# Shaping a minibinder against an actinomycete endoribonuclease

The target, an endoribonuclease from Actinomycetes: MIQRWNPETVAAPIGPYSHLVRVPADHELVVVSGQIGVLPDGELAGPDAESQTRALLGNLERLLEASGAGPEHLVKVFSMLSGTEHLAGFRTAMRETFTRWYPEADWPAQSLIVVAALARPELVVEVEALIAVPRAV

The starting design, a 71-residue minibinder: SRRDRPISADVLAAAMRLAREVIRMLGVDPSDAEIKIEPDDSPNNYTVIITFGDEERVYRYNSKRNQMWEV

The site lay mostly on two target loops, one running from Asn6 to Ser18 and the other from Pro103 to Trp107. The binder's first helix laid Leu18, Glu21, Val22 and Met25 against target Ile14. On its fourth strand, Met68 paired backbone to backbone with target Pro13 and Gly15, Gln67 and Trp69 touched both loops, and Glu70 formed a salt bridge with target Arg95.

Every structure and binding effect here comes from computation, not experiment.

## The fourth strand and its neighbors

The first round introduced Met25His, Gln67Phe and Val71Tyr into the binder and sharply lowered its predicted affinity. Gln67 had hydrogen-bonded to target Asn6 and the backbone of Gly15 and Tyr17, which a phenylalanine side chain cannot do. The variant had no reliable modelled position, however, so the cause was uncertain. The starting design remained the baseline, the design to beat.

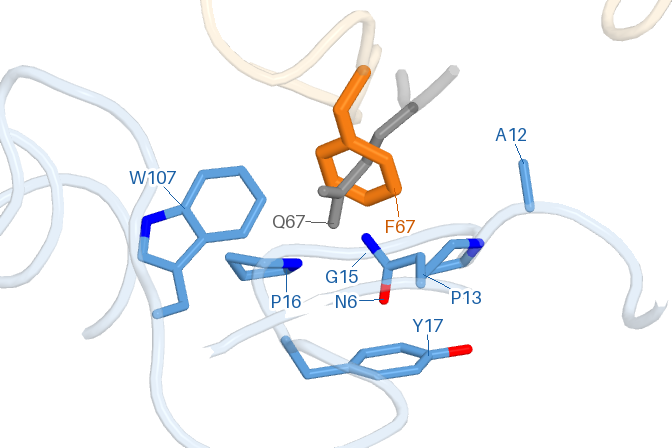
Gln67Phe, with the old side chain gray, the new one orange, and target residues including Asn6, Gly15 and Tyr17 blue. Here and below, any dashes link polar atoms that lie close in one sampled model; the discussion ignores those that don't recur across predictions.

Leu18Met, Arg65His and Asn66Ile, compared with the baseline, were predicted to reduce affinity greatly. Arg65 had hydrogen-bonded to target Ser18 and the backbone of Ala105, and the shorter histidine may have fallen short of them. No dependable complex emerged to separate that possibility from the other changes.

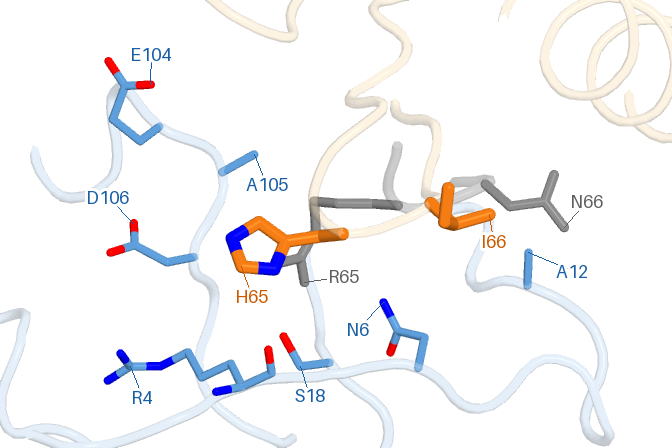
Arg65His and Asn66Ile, with target residues including Ala12, Ser18 and Ala105.

Leu18Trp, Met68Leu and Trp69Ser together were a strongly affinity-reducing change in the model. Trp69 had rested on target Gly15, Ala105 and Trp107, a surface that serine is too small to cover. Tryptophan at binder position 18 may also have crowded target Ala12 and Ile14, though the variant could not be placed with confidence.

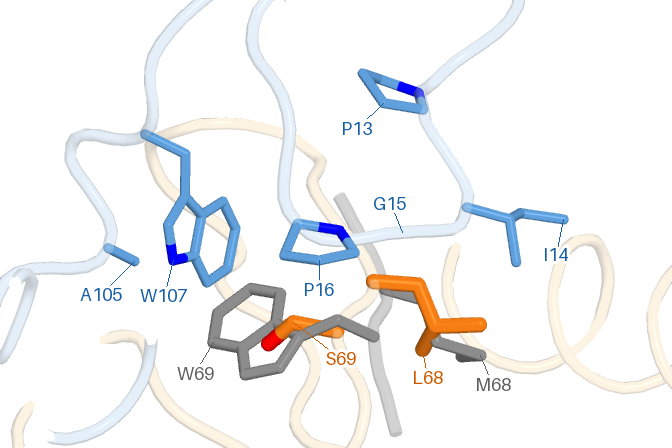
Trp69Ser and Met68Leu, laid onto the earlier design's pose, with target Gly15, Ala105 and Trp107.

The Ala14Lys, Arg65Gln and Gln67Val variant was weighed next, and its predicted binding was better. Lys14 formed a salt bridge with target Glu8, where alanine had had no steady partner. Gln65 exchanged arginine's contacts for a backbone hydrogen bond to target Asn6 and packing against Asp106. Val67 gave up glutamine's hydrogen bonds but stayed against target Pro13 and Trp107, rings that suit a compact nonpolar side chain. Binder Asn62 also engaged target Glu104 and Ala105. No single mutation could claim the gain, and all three entered the baseline.

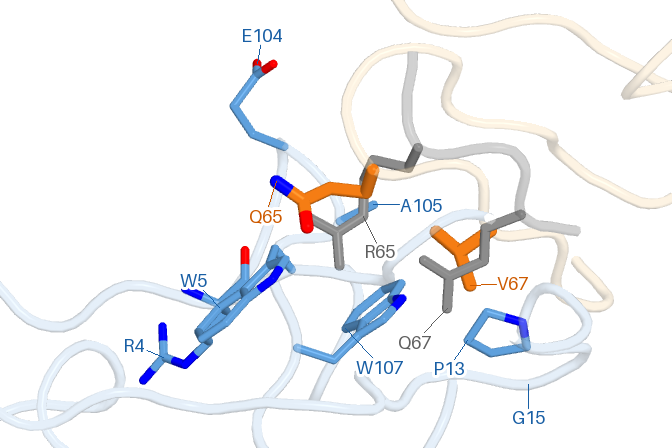
Arg65Gln and Gln67Val, with target residues including Pro13, Ala105 and Trp107.

Introducing Glu21Gln, Val67Gln and Met68Ile lowered predicted affinity by a wide margin. The restored Gln67 hydrogen-bonded to target Ala105 and Trp107, and both Gln21 and Ile68 leaned on target Ile14. Yet Ile68 kept only the Gly15 half of the backbone pairing with the target. Losing the bond to Pro13 may have outweighed the new contacts.

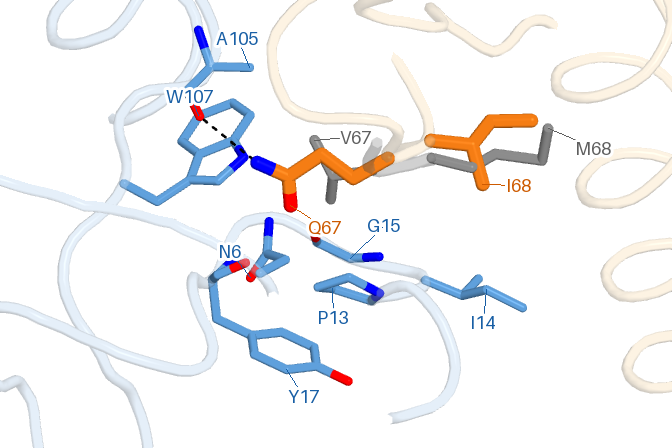
Val67Gln and Met68Ile, with target Pro13, Ile14, Gly15 and Trp107.

## The helix face and the binder's tail

Lys14Arg, Leu18Lys and Asn45Asp were predicted to cut affinity far below the baseline's, and gave no trustworthy bound arrangement. Arginine could in principle still pair with target Glu8, and Asn45 had only grazed target Pro103. Lys18 was a likelier culprit, bringing a charge to where leucine had covered the target's nonpolar Ala12 and Ile14.

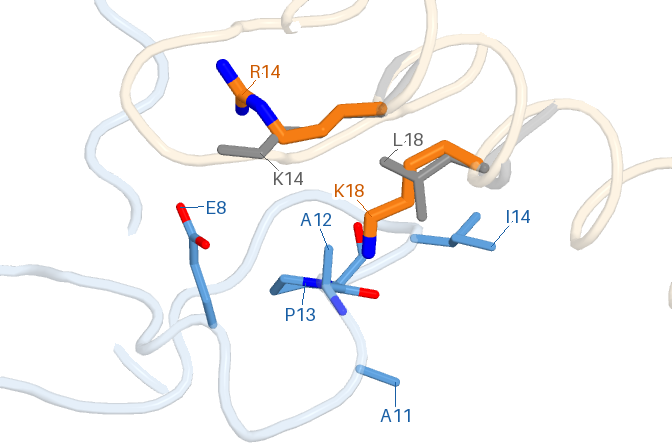
Leu18Lys and Lys14Arg, laid onto the earlier design's pose, with target Glu8, Ala12 and Ile14.

For the modelled complex, Lys14Thr with Val71Asp was an affinity-neutral change, and the baseline stayed as it was. Thr14 lost the salt bridge to target Glu8, while Asp71, like valine, only brushed target Arg95. Either that bridge was dispensable or something offset its loss, perhaps binder Gln65's new contact with target Ala105.

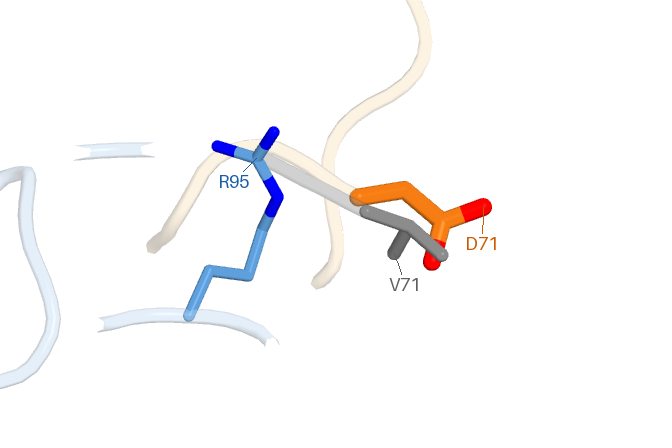
Val71Asp, shown with target Arg95.

Set against the baseline, the Gln65Trp and Val71Asn variant was judged worse in predicted binding. Trp65 kept its contacts with target Asn6 and Asp106 and added others with Glu104 and Ala105, while Asn71 stayed at the fringe. The contacts did not explain the decline.

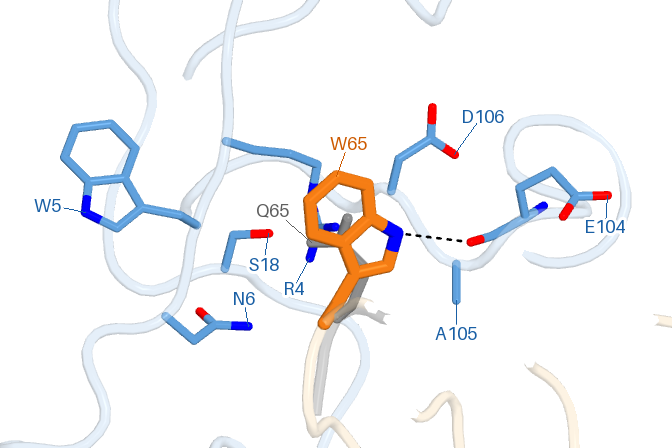
Gln65Trp, with target Asn6, Glu104, Ala105 and Asp106.

Putting Leu18Asn, Glu70Ile and Val71Ile into the binder lowered its computed affinity steeply and left its placement unresolved. Asparagine offered a polar group to the target's nonpolar Ala12 and Ile14, and Ile70 removed a negative charge near target Arg95, although that contact was marginal in this baseline. Either could have contributed.

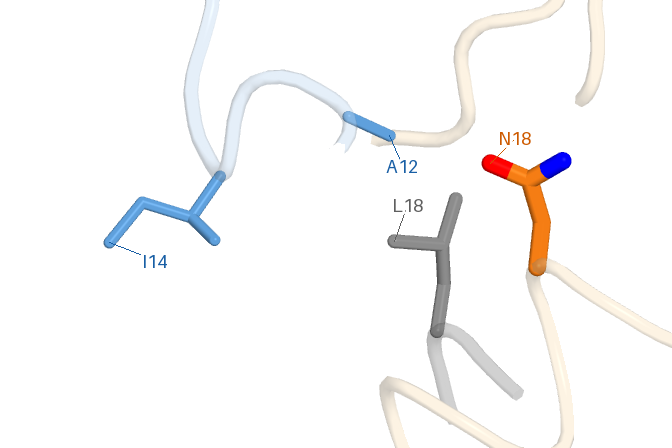
Leu18Asn, shown with target Ala12 and Ile14.

## The rim around target Glu104 and Ala12

Asp40Glu and Ser42His, compared with the baseline, were predicted to enhance affinity, and both were carried forward. In this binder loop, Ser42 had scarcely reached target Glu104, whereas the larger histidine lay against it and formed a hydrogen bond. Binder Asn62 lost its bond to the same residue's backbone. Position 40 had no steady contact before or after, making His42 the more plausible source of the gain, though it was never tested alone.

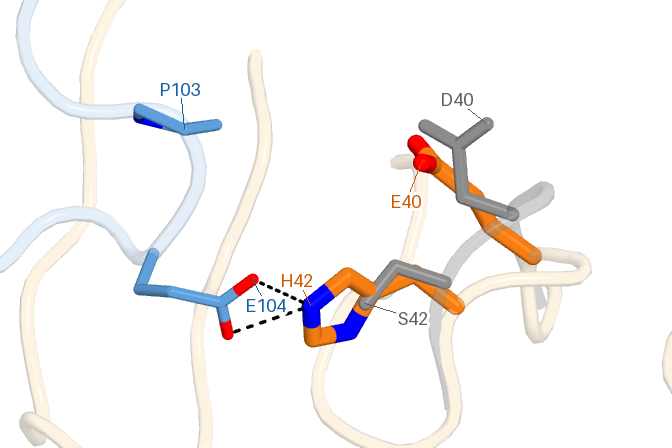
Ser42His and Asp40Glu, with target Pro103 and Glu104.

The combination of Gln65Ser, Asn66Tyr and Val71Gln was affinity-reducing in the prediction. Ser65 hydrogen-bonded to the target backbone at Glu104 and Ala105, and Tyr66 spread over target Asn6, Glu8 and Ala12. Elsewhere, binder Leu18 left target Ile14 and binder Glu70 lost its salt bridge to Arg95, suggesting that the local gains came at a cost to the wider fit.

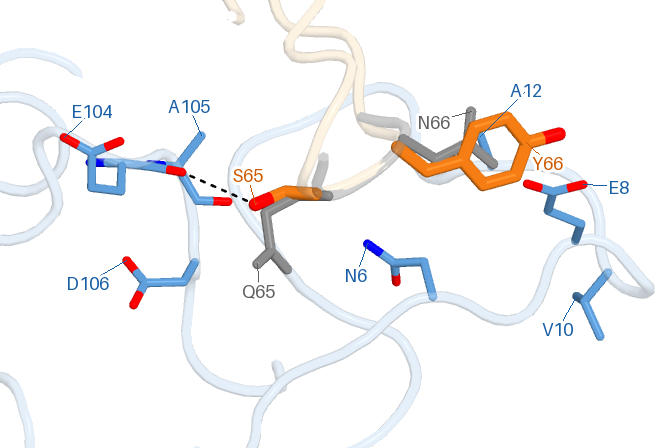
Gln65Ser and Asn66Tyr, with target Asn6, Glu8, Ala12 and Ala105.

The Leu18Tyr and Asn66Arg variant came out worse than the baseline in computed binding. Arg66 reached the target backbone at Asn6, Pro7 and Val10, but Tyr18 retained only Ala12 of leucine's two target partners. Binder Glu21 also lost target Ile14, and the bridge to target Arg95 broke again. A long side chain at position 66 may have shifted the binder.

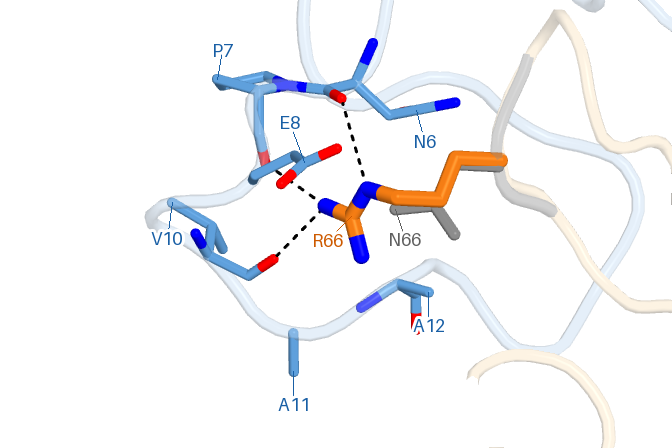
Asn66Arg, with target residues including Asn6, Pro7 and Val10.

Introducing Val67Phe and Met68Tyr caused a large fall in predicted affinity. Valine had fitted against target Pro13 and Trp107, right beside Met68's backbone pairing. Two aromatic rings may have been too bulky there, though no convincing complex was available to confirm it.

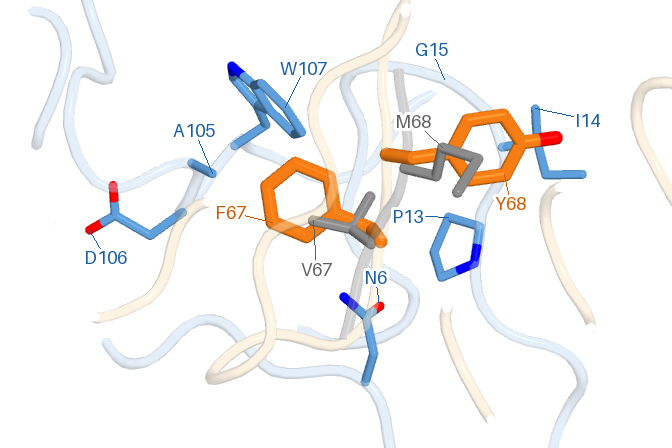
Val67Phe and Met68Tyr, laid onto the earlier design's pose, with target Pro13, Gly15 and Trp107.

Arg2Leu, Asn66His and Val71Ala were predicted to improve on the baseline's affinity, and all three were kept. His66 settled against target Ala12, which asparagine had only skimmed. Binder Asn62 regained its bond to the backbone of target Glu104, while Leu18 lost contact with target Ile14. Leu2 had no steady target contact and Ala71 stayed peripheral, so the modest histidine ring offered the most direct, though unproven, explanation.

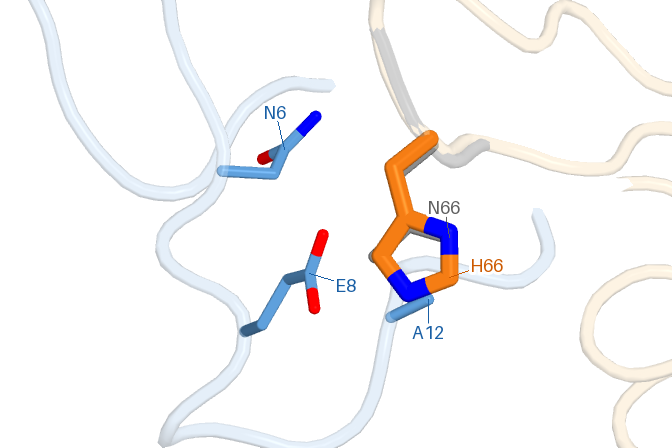
Asn66His, with target Asn6, Glu8 and Ala12.

## Contacts across both target loops

In the modelled complex, Lys14Asn with Asn62His was an affinity-reducing change. Asn14 lost the salt bridge to target Glu8, while His62 kept asparagine's contacts and added packing against target Glu104. Since the earlier Thr14 variant had lost that bridge without a net penalty, the contacts alone did not settle the cause.

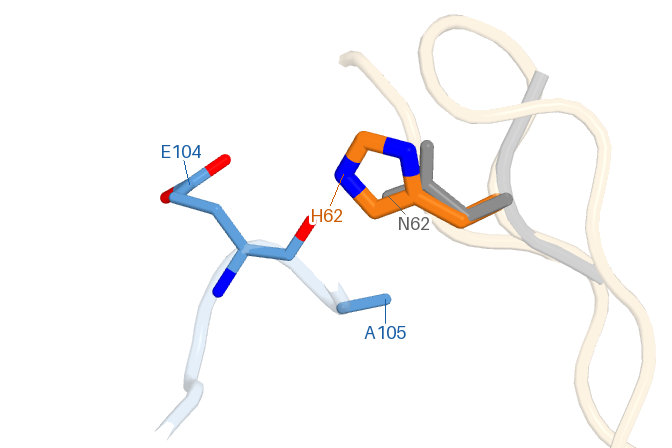
Asn62His, shown with target Glu104 and Ala105.

The Leu18Met, Val22Arg and Met68Ser variant was compared with the baseline, and its predicted binding was far worse. Ser68 preserved the backbone pairing, and Arg22 added a hydrogen bond to the backbone of target Ile14. However, Met18 made no steady contact and binder Glu21 slipped off Ile14, hinting that the helix sat less well.

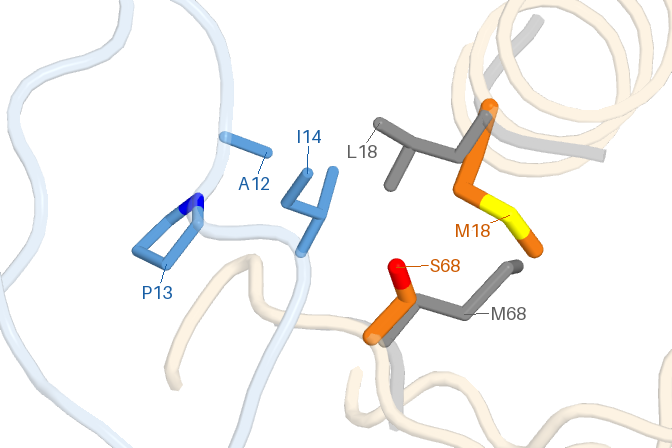
Met68Ser and Leu18Met, with target Ala12, Pro13 and Ile14.

Introducing Glu21Leu, Asn45His and Val67Ala greatly lowered predicted affinity. Leu21 still rested on target Ile14, and His45 remained at the edge of the site. Ala67 touched target Pro13 but no longer reached Trp107, probably leaving a gap that valine had filled.

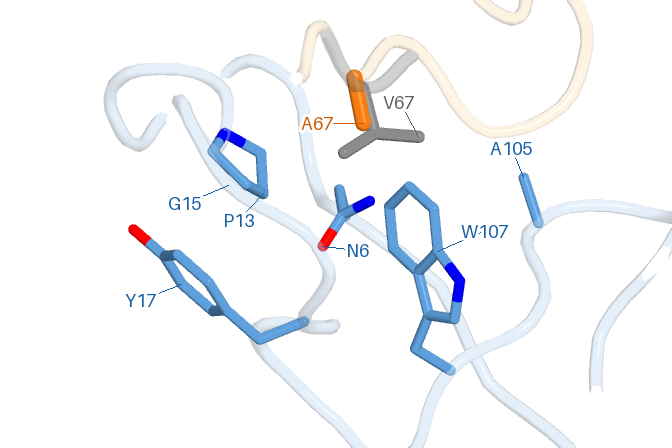
Val67Ala, with target residues including Pro13 and Trp107.

## What this target wants from a binder

The best design, predicted to bind far better than the start, was: SLRDRPISADVLAKAMRLAREVIRMLGVDPSDAEIKIEPEDHPNNYTVIITFGDEERVYRYNSKQHVMWEA

It carried Arg2Leu, Ala14Lys, Asp40Glu, Ser42His, Arg65Gln, Asn66His, Gln67Val and Val71Ala, and its interface was modelled with confidence.

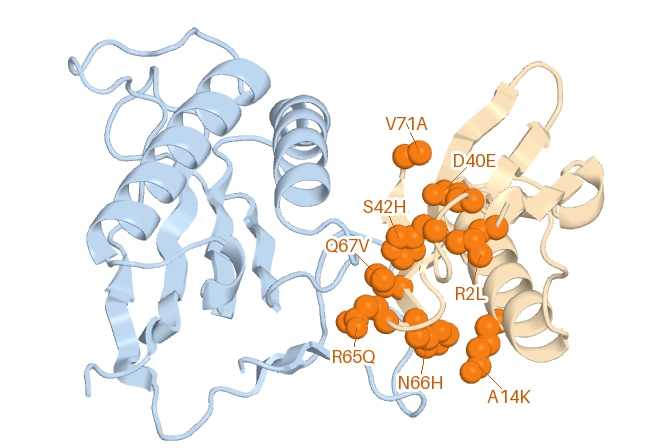
The whole final complex, with the target pale blue, the binder pale orange and side chains that differ from the start as orange spheres.

The predictions favor a binder strand whose backbone pairs with target Pro13 and Gly15 at position 68. Beside it, they favor a compact valine at 67 against target Pro13 and Trp107, a broad tryptophan at 69 spanning both loops, and glutamate at 70 facing target Arg95. On the helix, nonpolar Leu18 and Val22, together with Glu21, cover target Ala12 and Ile14.

At the rim, the favored side chains are polar: histidine at 42 and asparagine at 62 for target Glu104, glutamine at 65 for target Arg4 and Asp106, and histidine at 66 for target Ala12. Lysine at 14 complements target Glu8, though it appeared replaceable in one variant.

Because mutations always came in groups, the warnings are inferences. Every variant that replaced binder Leu18 or Met68 fared worse, as did those with phenylalanine or alanine at 67, tryptophan at 65, or tyrosine or arginine at 66. Extra hydrogen bonds often came with weaker predicted binding, so the predictions favor adding rim contacts while keeping the central packing and backbone pairing in place.